Researcher: The target is a Nocardia protein of the 4'-phosphopantetheinyl transferase superfamily, possibly just one domain of it.

Its sequence: MTSNQLAPRWRTAGNRLAVDGMGARRIHRAGIDLGDVERIGVTVRRRGDDLAQRVCTTAELAALDDPIAGLTALFSMKESVVKVLGGMPRGGRYADIEIGPAAEVRPIALRGEFARWADRNAVTIVAGYAEVAPRLLLSWALASTEDGAR

The starting binder, a helical miniprotein: MDKFKEKFLKVFRRISSGGFTIEEILTQAYLDMSKRQRKSFKEIIKVIFGEDAVKAVEKAAKKR

The two are predicted to dock like this:
């Protein structure tokens, strides 16, 4: 065997992807989280609606179709947003993050300490998720700067 | 199975559009996960990228 394969292709840096034909925004930060539908189910069975009440806005609760899988997706996307910030800001609540309607890329409405952080950094945040294995969701959040759009 | 792999890659292509390497993305994601989540995540990495990728992520994570 030769040593010509010095680095696996999996390490090769990303392709520049078109984003809605508006020119590339500069990605400032990214967050990723892994949502386990079965573990959320255990938590709900043990504690009832406590998690949903802590995590969801009223609109999100009203829109939940599958209360376990939907809650898992919302929680995981919000965890990804928290990771974009580098952790839960002081005084922050998950309800200060509102996930937009179902779509591959969802707009994120921010309130409170999350909104203040986004304003200070001149970023907007979008998020999404996909089921990557049975009952396992991979969520993501991206913060991009308006300056990156120049 | 191929649909799960495709969905996984699509997520990472979207994030990598910001100029991050796949190793950087996987390593940061791994570091940000709980111990239980890391176990599941490594199995996904192994299936899609192979055992060498799992080892590389673990090694890179230890440098942090």
């Amino acid at each position: 065997m030769t040593s010509n394969q010095l680095a696996p292709r999996w390490r090769t840096a990303g392709n520049r992807l078109a984003v809605d034909g508006m020119g590339a925004r500069r990605i400032h930060r990214a967050g990723i989280d892994l949502g386990d539908v079965e573990r959320i189910g255990v938590t709900v069975r043990r504690r009832g609606d406590d998690l949903a009440q802590r995590v969801c806005t009223t609109a999100e609760l009203a829109a939940l179709d599958d209360p376990i899988a939907g809650l898992t997706a919302l929680f995981s996307m919000k965890e990804s947003v928290v990771k974009v910030l580098g952790g839960m800001p002081r005084g922050g609540r998950y309800a200060d993050i509102e996930i937009g309607p179902a779509a591959e890329v969802r707009p994120i409405a921010l309130r409170g300490e999350f909104a203040r952080w986004a304003d200070r950094n001149a970023v907007t945040i979008v998020a999404g998720y996909a089921e990557v294995a049975p009952r396992l969701l991979l969520s993501w959040a991206l913060a991009s700067t308006e300056d990156g759009a120049r | 199975m191929d649909k799960f792999k495709e969905k996984f890659l699509k997520v990472f292509r979207r994030i990598s559009s910001g100029g991050f390497t796949i190793e950087e993305i996987l390593t940061q994601a791994y570091l940000d996960m709980s111990k239980r989540q890391r176990k599941s995540f490594k199995e996904i990495i192994k299936v899609i990228f192979g055992e060498d990728a799992v080892k590389a992520v673990e090694k890179a994570a230890k440098k942090r």

What is the site like?

Modeller: It centres on target strands bearing Ile32, Leu34, Val132, Leu138 and Trp140, with Trp10 and Glu104 in loops and Arg39 and Lys83 in helices. Every structure and binding verdict here comes from computation rather than experiment. Each mutant is compared with the reference, the best design so far, and replaces it only if predicted to bind better.

Researcher: Binder Phe41, in helix 3, grazes target Leu34 and Leu138. Might the F41M mutant be expected to bind more poorly?

Modeller: Yes, poorer binding is expected, and no reliable pose emerges. Such light contacts hardly explain that; perhaps the ring supports the binder's own fold.

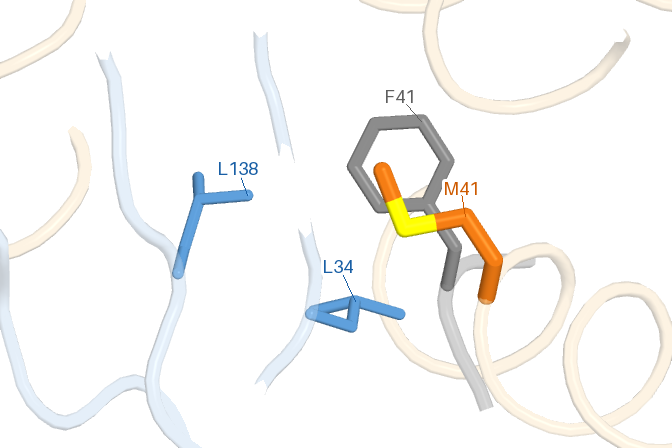
F41M beside target Leu34 and Leu138, with the old side chain gray, the new one orange and target residues blue. Each close-up shows one of several predicted models, with close polar atoms joined by dashes; the text follows the consensus of the predictions, so the two can differ.

Researcher: Binder Ile15, in helix 1, rests against target Ile32, Trp140 and Leu142. Would swapping the reference for I15D improve our hit?

Modeller: No, it is a predicted setback, with no dependable placement. Burying a charge among those nonpolar side chains is probably costly.

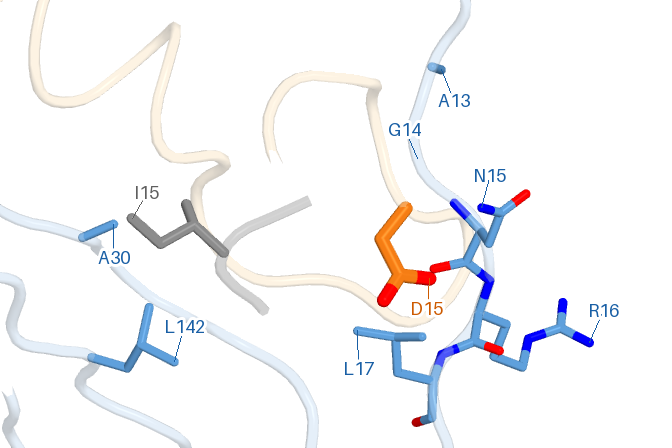
I15D overlaid on the reference pose, with target residues including Ala30 and Leu142.

Researcher: Binder Asp32, in helix 2, lies against target Lys83 and shares a backbone hydrogen bond with it. Should D32I go into affinity maturation?

Modeller: No, it seems to undermine predicted binding, and the pose becomes uncertain. An acid plausibly suits the lysine's positive surroundings better than a branched hydrocarbon does.

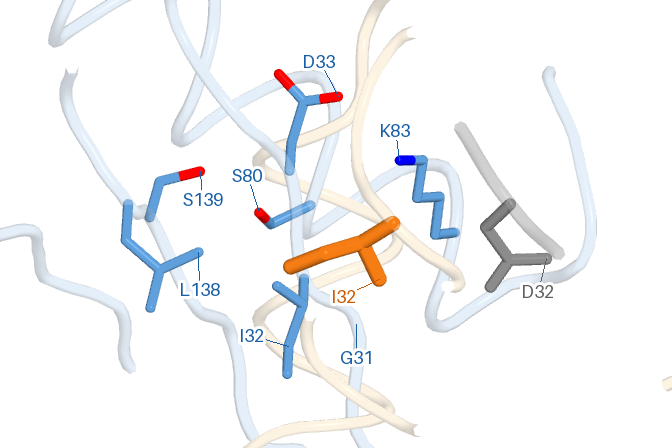
D32I overlaid on the reference pose, with target residues including Ile32, Asp33 and Lys83.

Researcher: Binder Val11, in helix 1, contacts target Leu138 and Trp140. Would you expect V11W to bind less well?

Modeller: Yes, weaker binding is predicted, without a convincing pose. Tryptophan is hydrophobic but probably too bulky for this space.

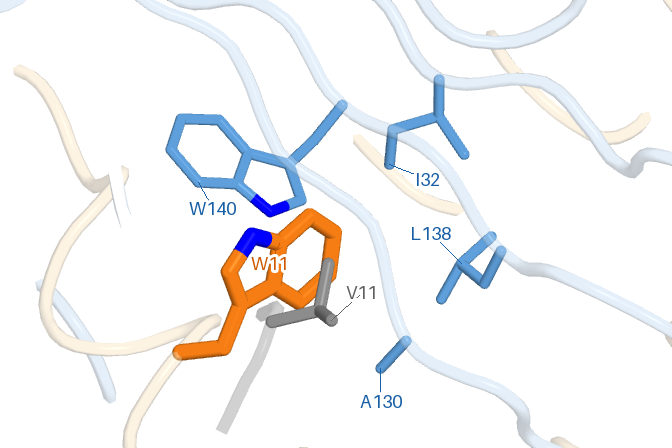
V11W with target Ile32, Ala130, Leu138 and Trp140.

Researcher: F41Y adds a hydroxyl to the binder ring that skims target Leu34 and Leu138. Would it improve on the reference?

Modeller: No, the prediction is a setback, and the binder's placement is unclear. Aromaticity alone seems insufficient; the hydroxyl may fit badly in nonpolar surroundings.

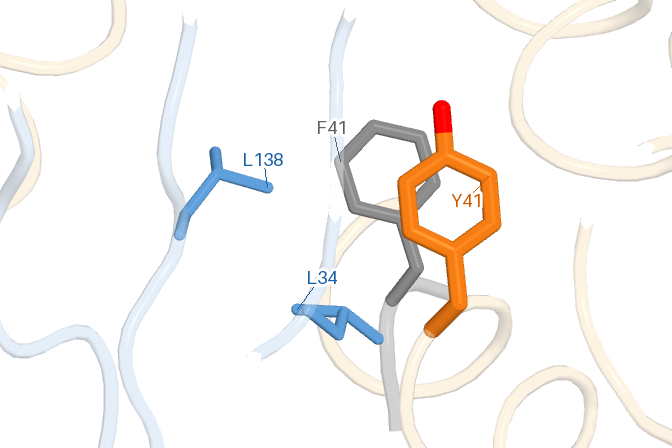
F41Y with target Leu34 and Leu138.

Researcher: Binder Phe8, in helix 1, sits on target Val132 and Leu138. Does F8L belong in the maturation round?

Modeller: No, it appears to harm modelled binding, leaving no trustworthy pose. Leucine likely covers less of this hydrophobic patch than the broad ring does.

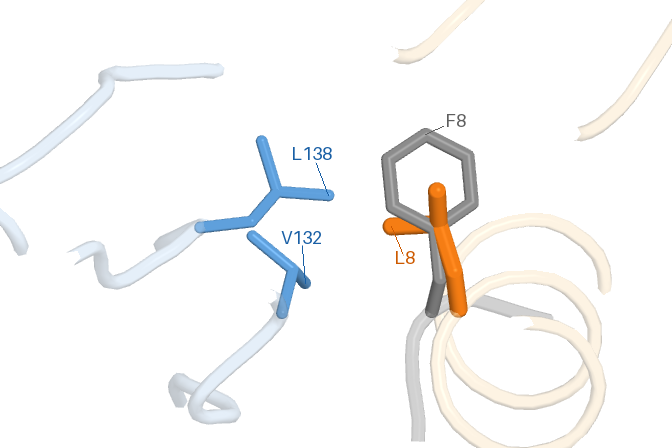
F8L with target Val132 and Leu138.

Researcher: Might F41L, replacing the binder ring at the edge of target Leu34 and Leu138, bind more poorly?

Modeller: Yes, that is expected, again with an unresolved pose. Methionine, tyrosine and leucine all fall short, suggesting that phenylalanine's particular shape matters, possibly within the binder's core.

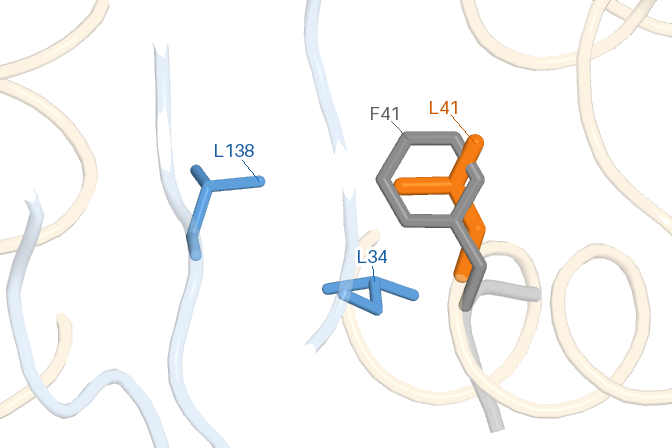
F41L with target Leu34 and Leu138.

Researcher: I15R puts arginine where the binder's isoleucine meets target Ile32, Trp140 and Leu142. Would that swap improve our hit?

Modeller: No, a setback is predicted, with no credible docking. Both charges fare badly, so this patch probably needs a nonpolar partner.

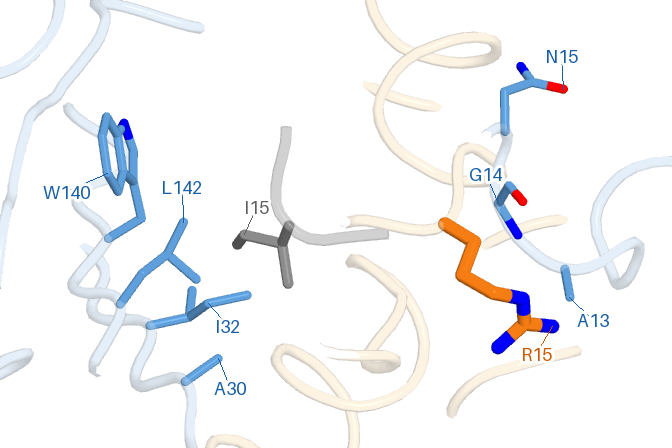
I15R overlaid on the reference pose, with target residues including Ile32, Trp140 and Leu142.

Researcher: Binder Glu23, in helix 2, touches target Trp10 and forms a salt bridge with target Arg11. Should we take E23D forward?

Modeller: No, computed binding suffers and the pose is in doubt. Aspartate keeps the charge but is one carbon shorter, so reach may be the problem.

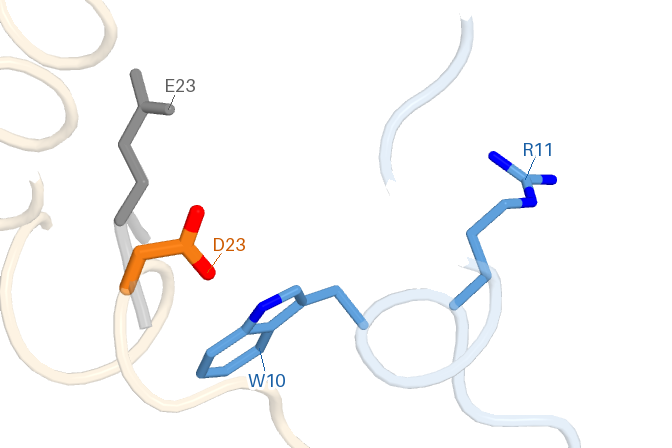
E23D with target Trp10 and Arg11.

Researcher: Binder Ala53, in helix 4, touches target Trp10. Is A53L expected to bind more poorly?

Modeller: No, predicted binding is similar, so the reference stays. Leu53 makes no lasting target contact. Binder Ile15 now reaches target Trp10 and binder Phe20 meets target Arg9 and Trp10, while binder Ser17 leaves target Leu17. The gains and losses may cancel.

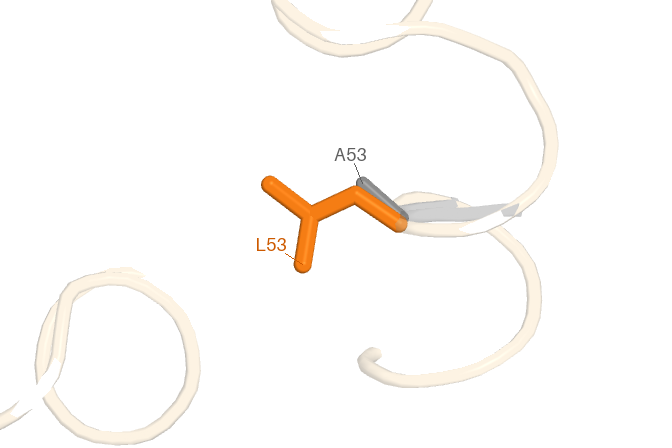
A53L with the old binder overlaid on the new pose and no target residue near enough to draw.

Researcher: V11I adds a carbon to the binder valine facing target Leu138 and Trp140. Would it improve on the reference?

Modeller: Yes, an improvement is predicted, making it the new reference. Ile11 keeps both partners, and binder Lys7 gains contact with target Ala130. A little extra bulk probably fills space that tryptophan would overcrowd.

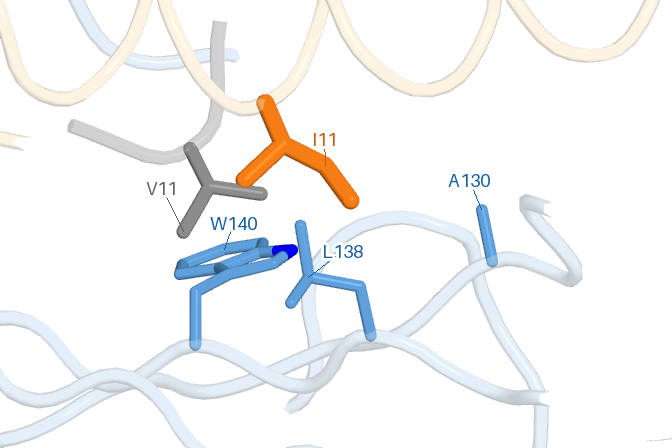
V11I with target Ala130, Leu138 and Trp140.

Researcher: Binder Gly18, in helix 1, has no consistent target partner. Should G18V go into maturation?

Modeller: No, it looks detrimental to predicted binding. Val18 only brushes target Asn15, and the pose shifts. A branched side chain may disturb the backbone or crowd a close approach that glycine allows.

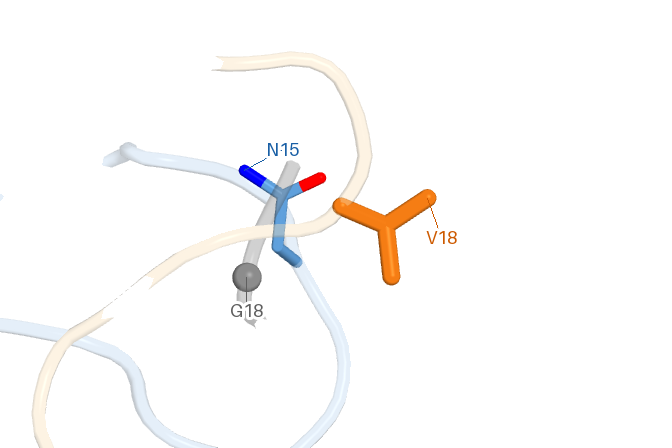
G18V near target Asn15, with the old binder overlaid on the new pose.

Researcher: Binder Ser40, in helix 3, lightly touches target Leu34 and Leu136. Might S40Q weaken binding?

Modeller: No, it is predicted to bind far better and becomes the reference, now V11I/S40Q. Gln40 hydrogen-bonds to target Asp36 and lies against target Leu136. Its length likely lets the amide reach the acid while its carbons cover the leucine.

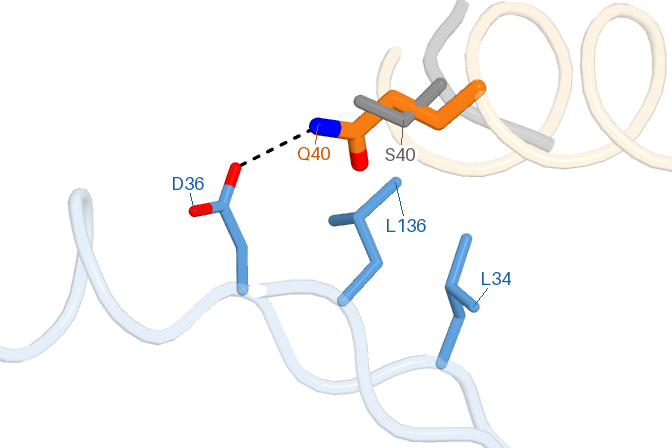
S40Q with target Leu34, Asp36 and Leu136.

Researcher: Binder Phe12, in helix 1, presses on target Ile32 and Leu138. Would switching to F12M improve our hit?

Modeller: Yes, the prediction improves, and F12M joins the reference. Met12 only grazes those residues, but binder Lys10 now packs against target Glu104 and binder Ile44 against target Ala133. A slimmer, flexible side chain may let neighbouring parts settle closer.

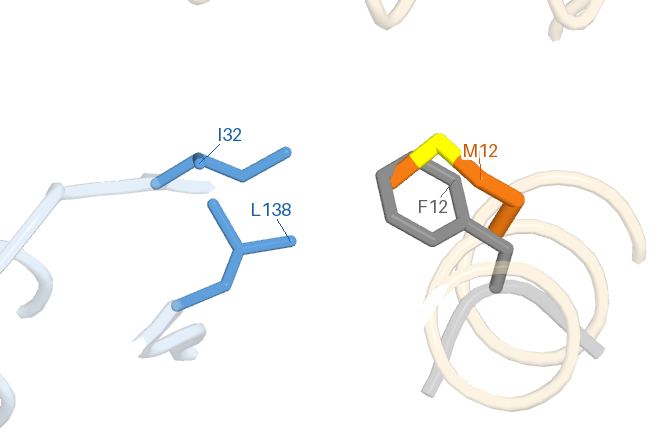
F12M with target Ile32 and Leu138.

Researcher: In this reference, binder Gln28 in helix 2 leans on target Trp10. Should Q28L go forward?

Modeller: It is optional; predicted binding seems unaffected, and the reference stands. Leu28 contacts target Arg9 as well as Trp10. Binder Arg14 gains a salt bridge to target Asp20, but binder Arg64 approaches the like-charged target Arg9, which may offset the gains.

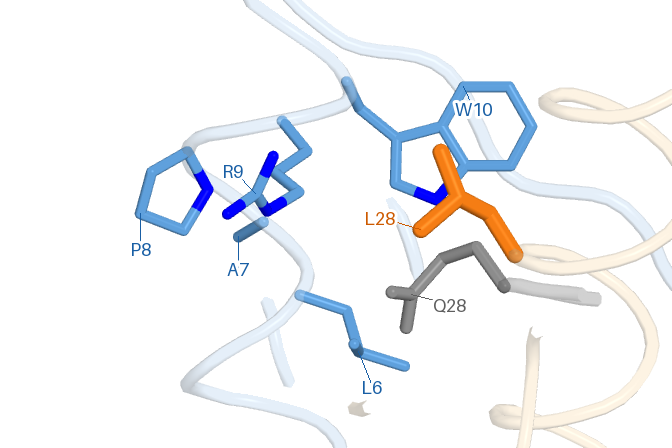
Q28L with target residues including Pro8, Arg9 and Trp10.

Researcher: Binder Gln37, in helix 3, hydrogen-bonds to target Asp33 and the backbone of target Leu34. Would you expect Q37K to bind more poorly?

Modeller: No, similar binding is expected, so the edit is not kept. Lys37 forms a salt bridge with Asp33 and retains the backbone bond, while binder Gln28 adds contact with target Arg9. Trading one polar interaction for another probably gains little, since charged groups pay more to shed water.

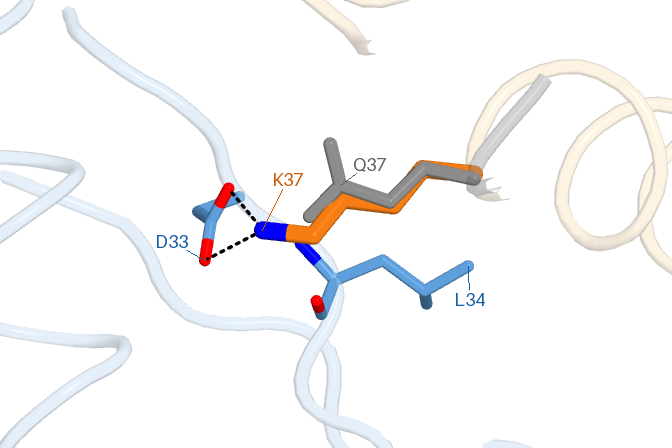
Q37K with target Asp33 and Leu34.

Researcher: Which design comes out best?

Modeller: V11I/F12M/S40Q, which has a confidently modelled interface and is predicted to bind far better than the start.

Its sequence: MDKFKEKFLKIMRRISSGGFTIEEILTQAYLDMSKRQRKQFKEIIKVIFGEDAVKAVEKAAKKR

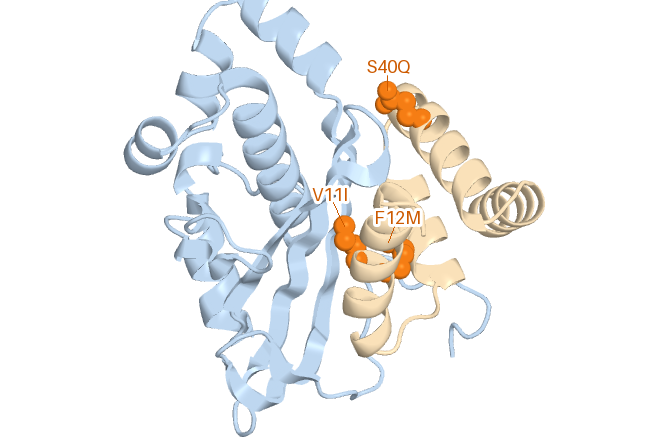
The final complex, with the target pale blue, the binder pale orange and side chains that differ from the start as orange spheres.

Researcher: So what does this target want from a binder?

Modeller: The predictions favor well-sized hydrophobic side chains on helix 1, facing the target's strands: binder Phe8 on Val132 and Leu138, Ile11 on Leu138 and Trp140, and Ile15 on Ile32, with methionine preferred to phenylalanine at 12. Binder Phe4 also covers target Glu131 to Pro134, though it is not varied here.

Around that patch they favor polar groups with enough reach. Binder Gln40, bonding to target Asp36, brings the largest predicted gain, and either glutamine or lysine at binder position 37 suits target Asp33. Binder Asp32 meets target Lys83 and Arg9, while binder Lys10 and Arg14, both unvaried, pair with target Glu104.

In the binder, they argue against charge at 15, tryptophan at 11, leucine at 8, isoleucine at 32 and valine at 18. They also favor keeping Phe41 and Glu23, although neither is a prominent contact in the final model.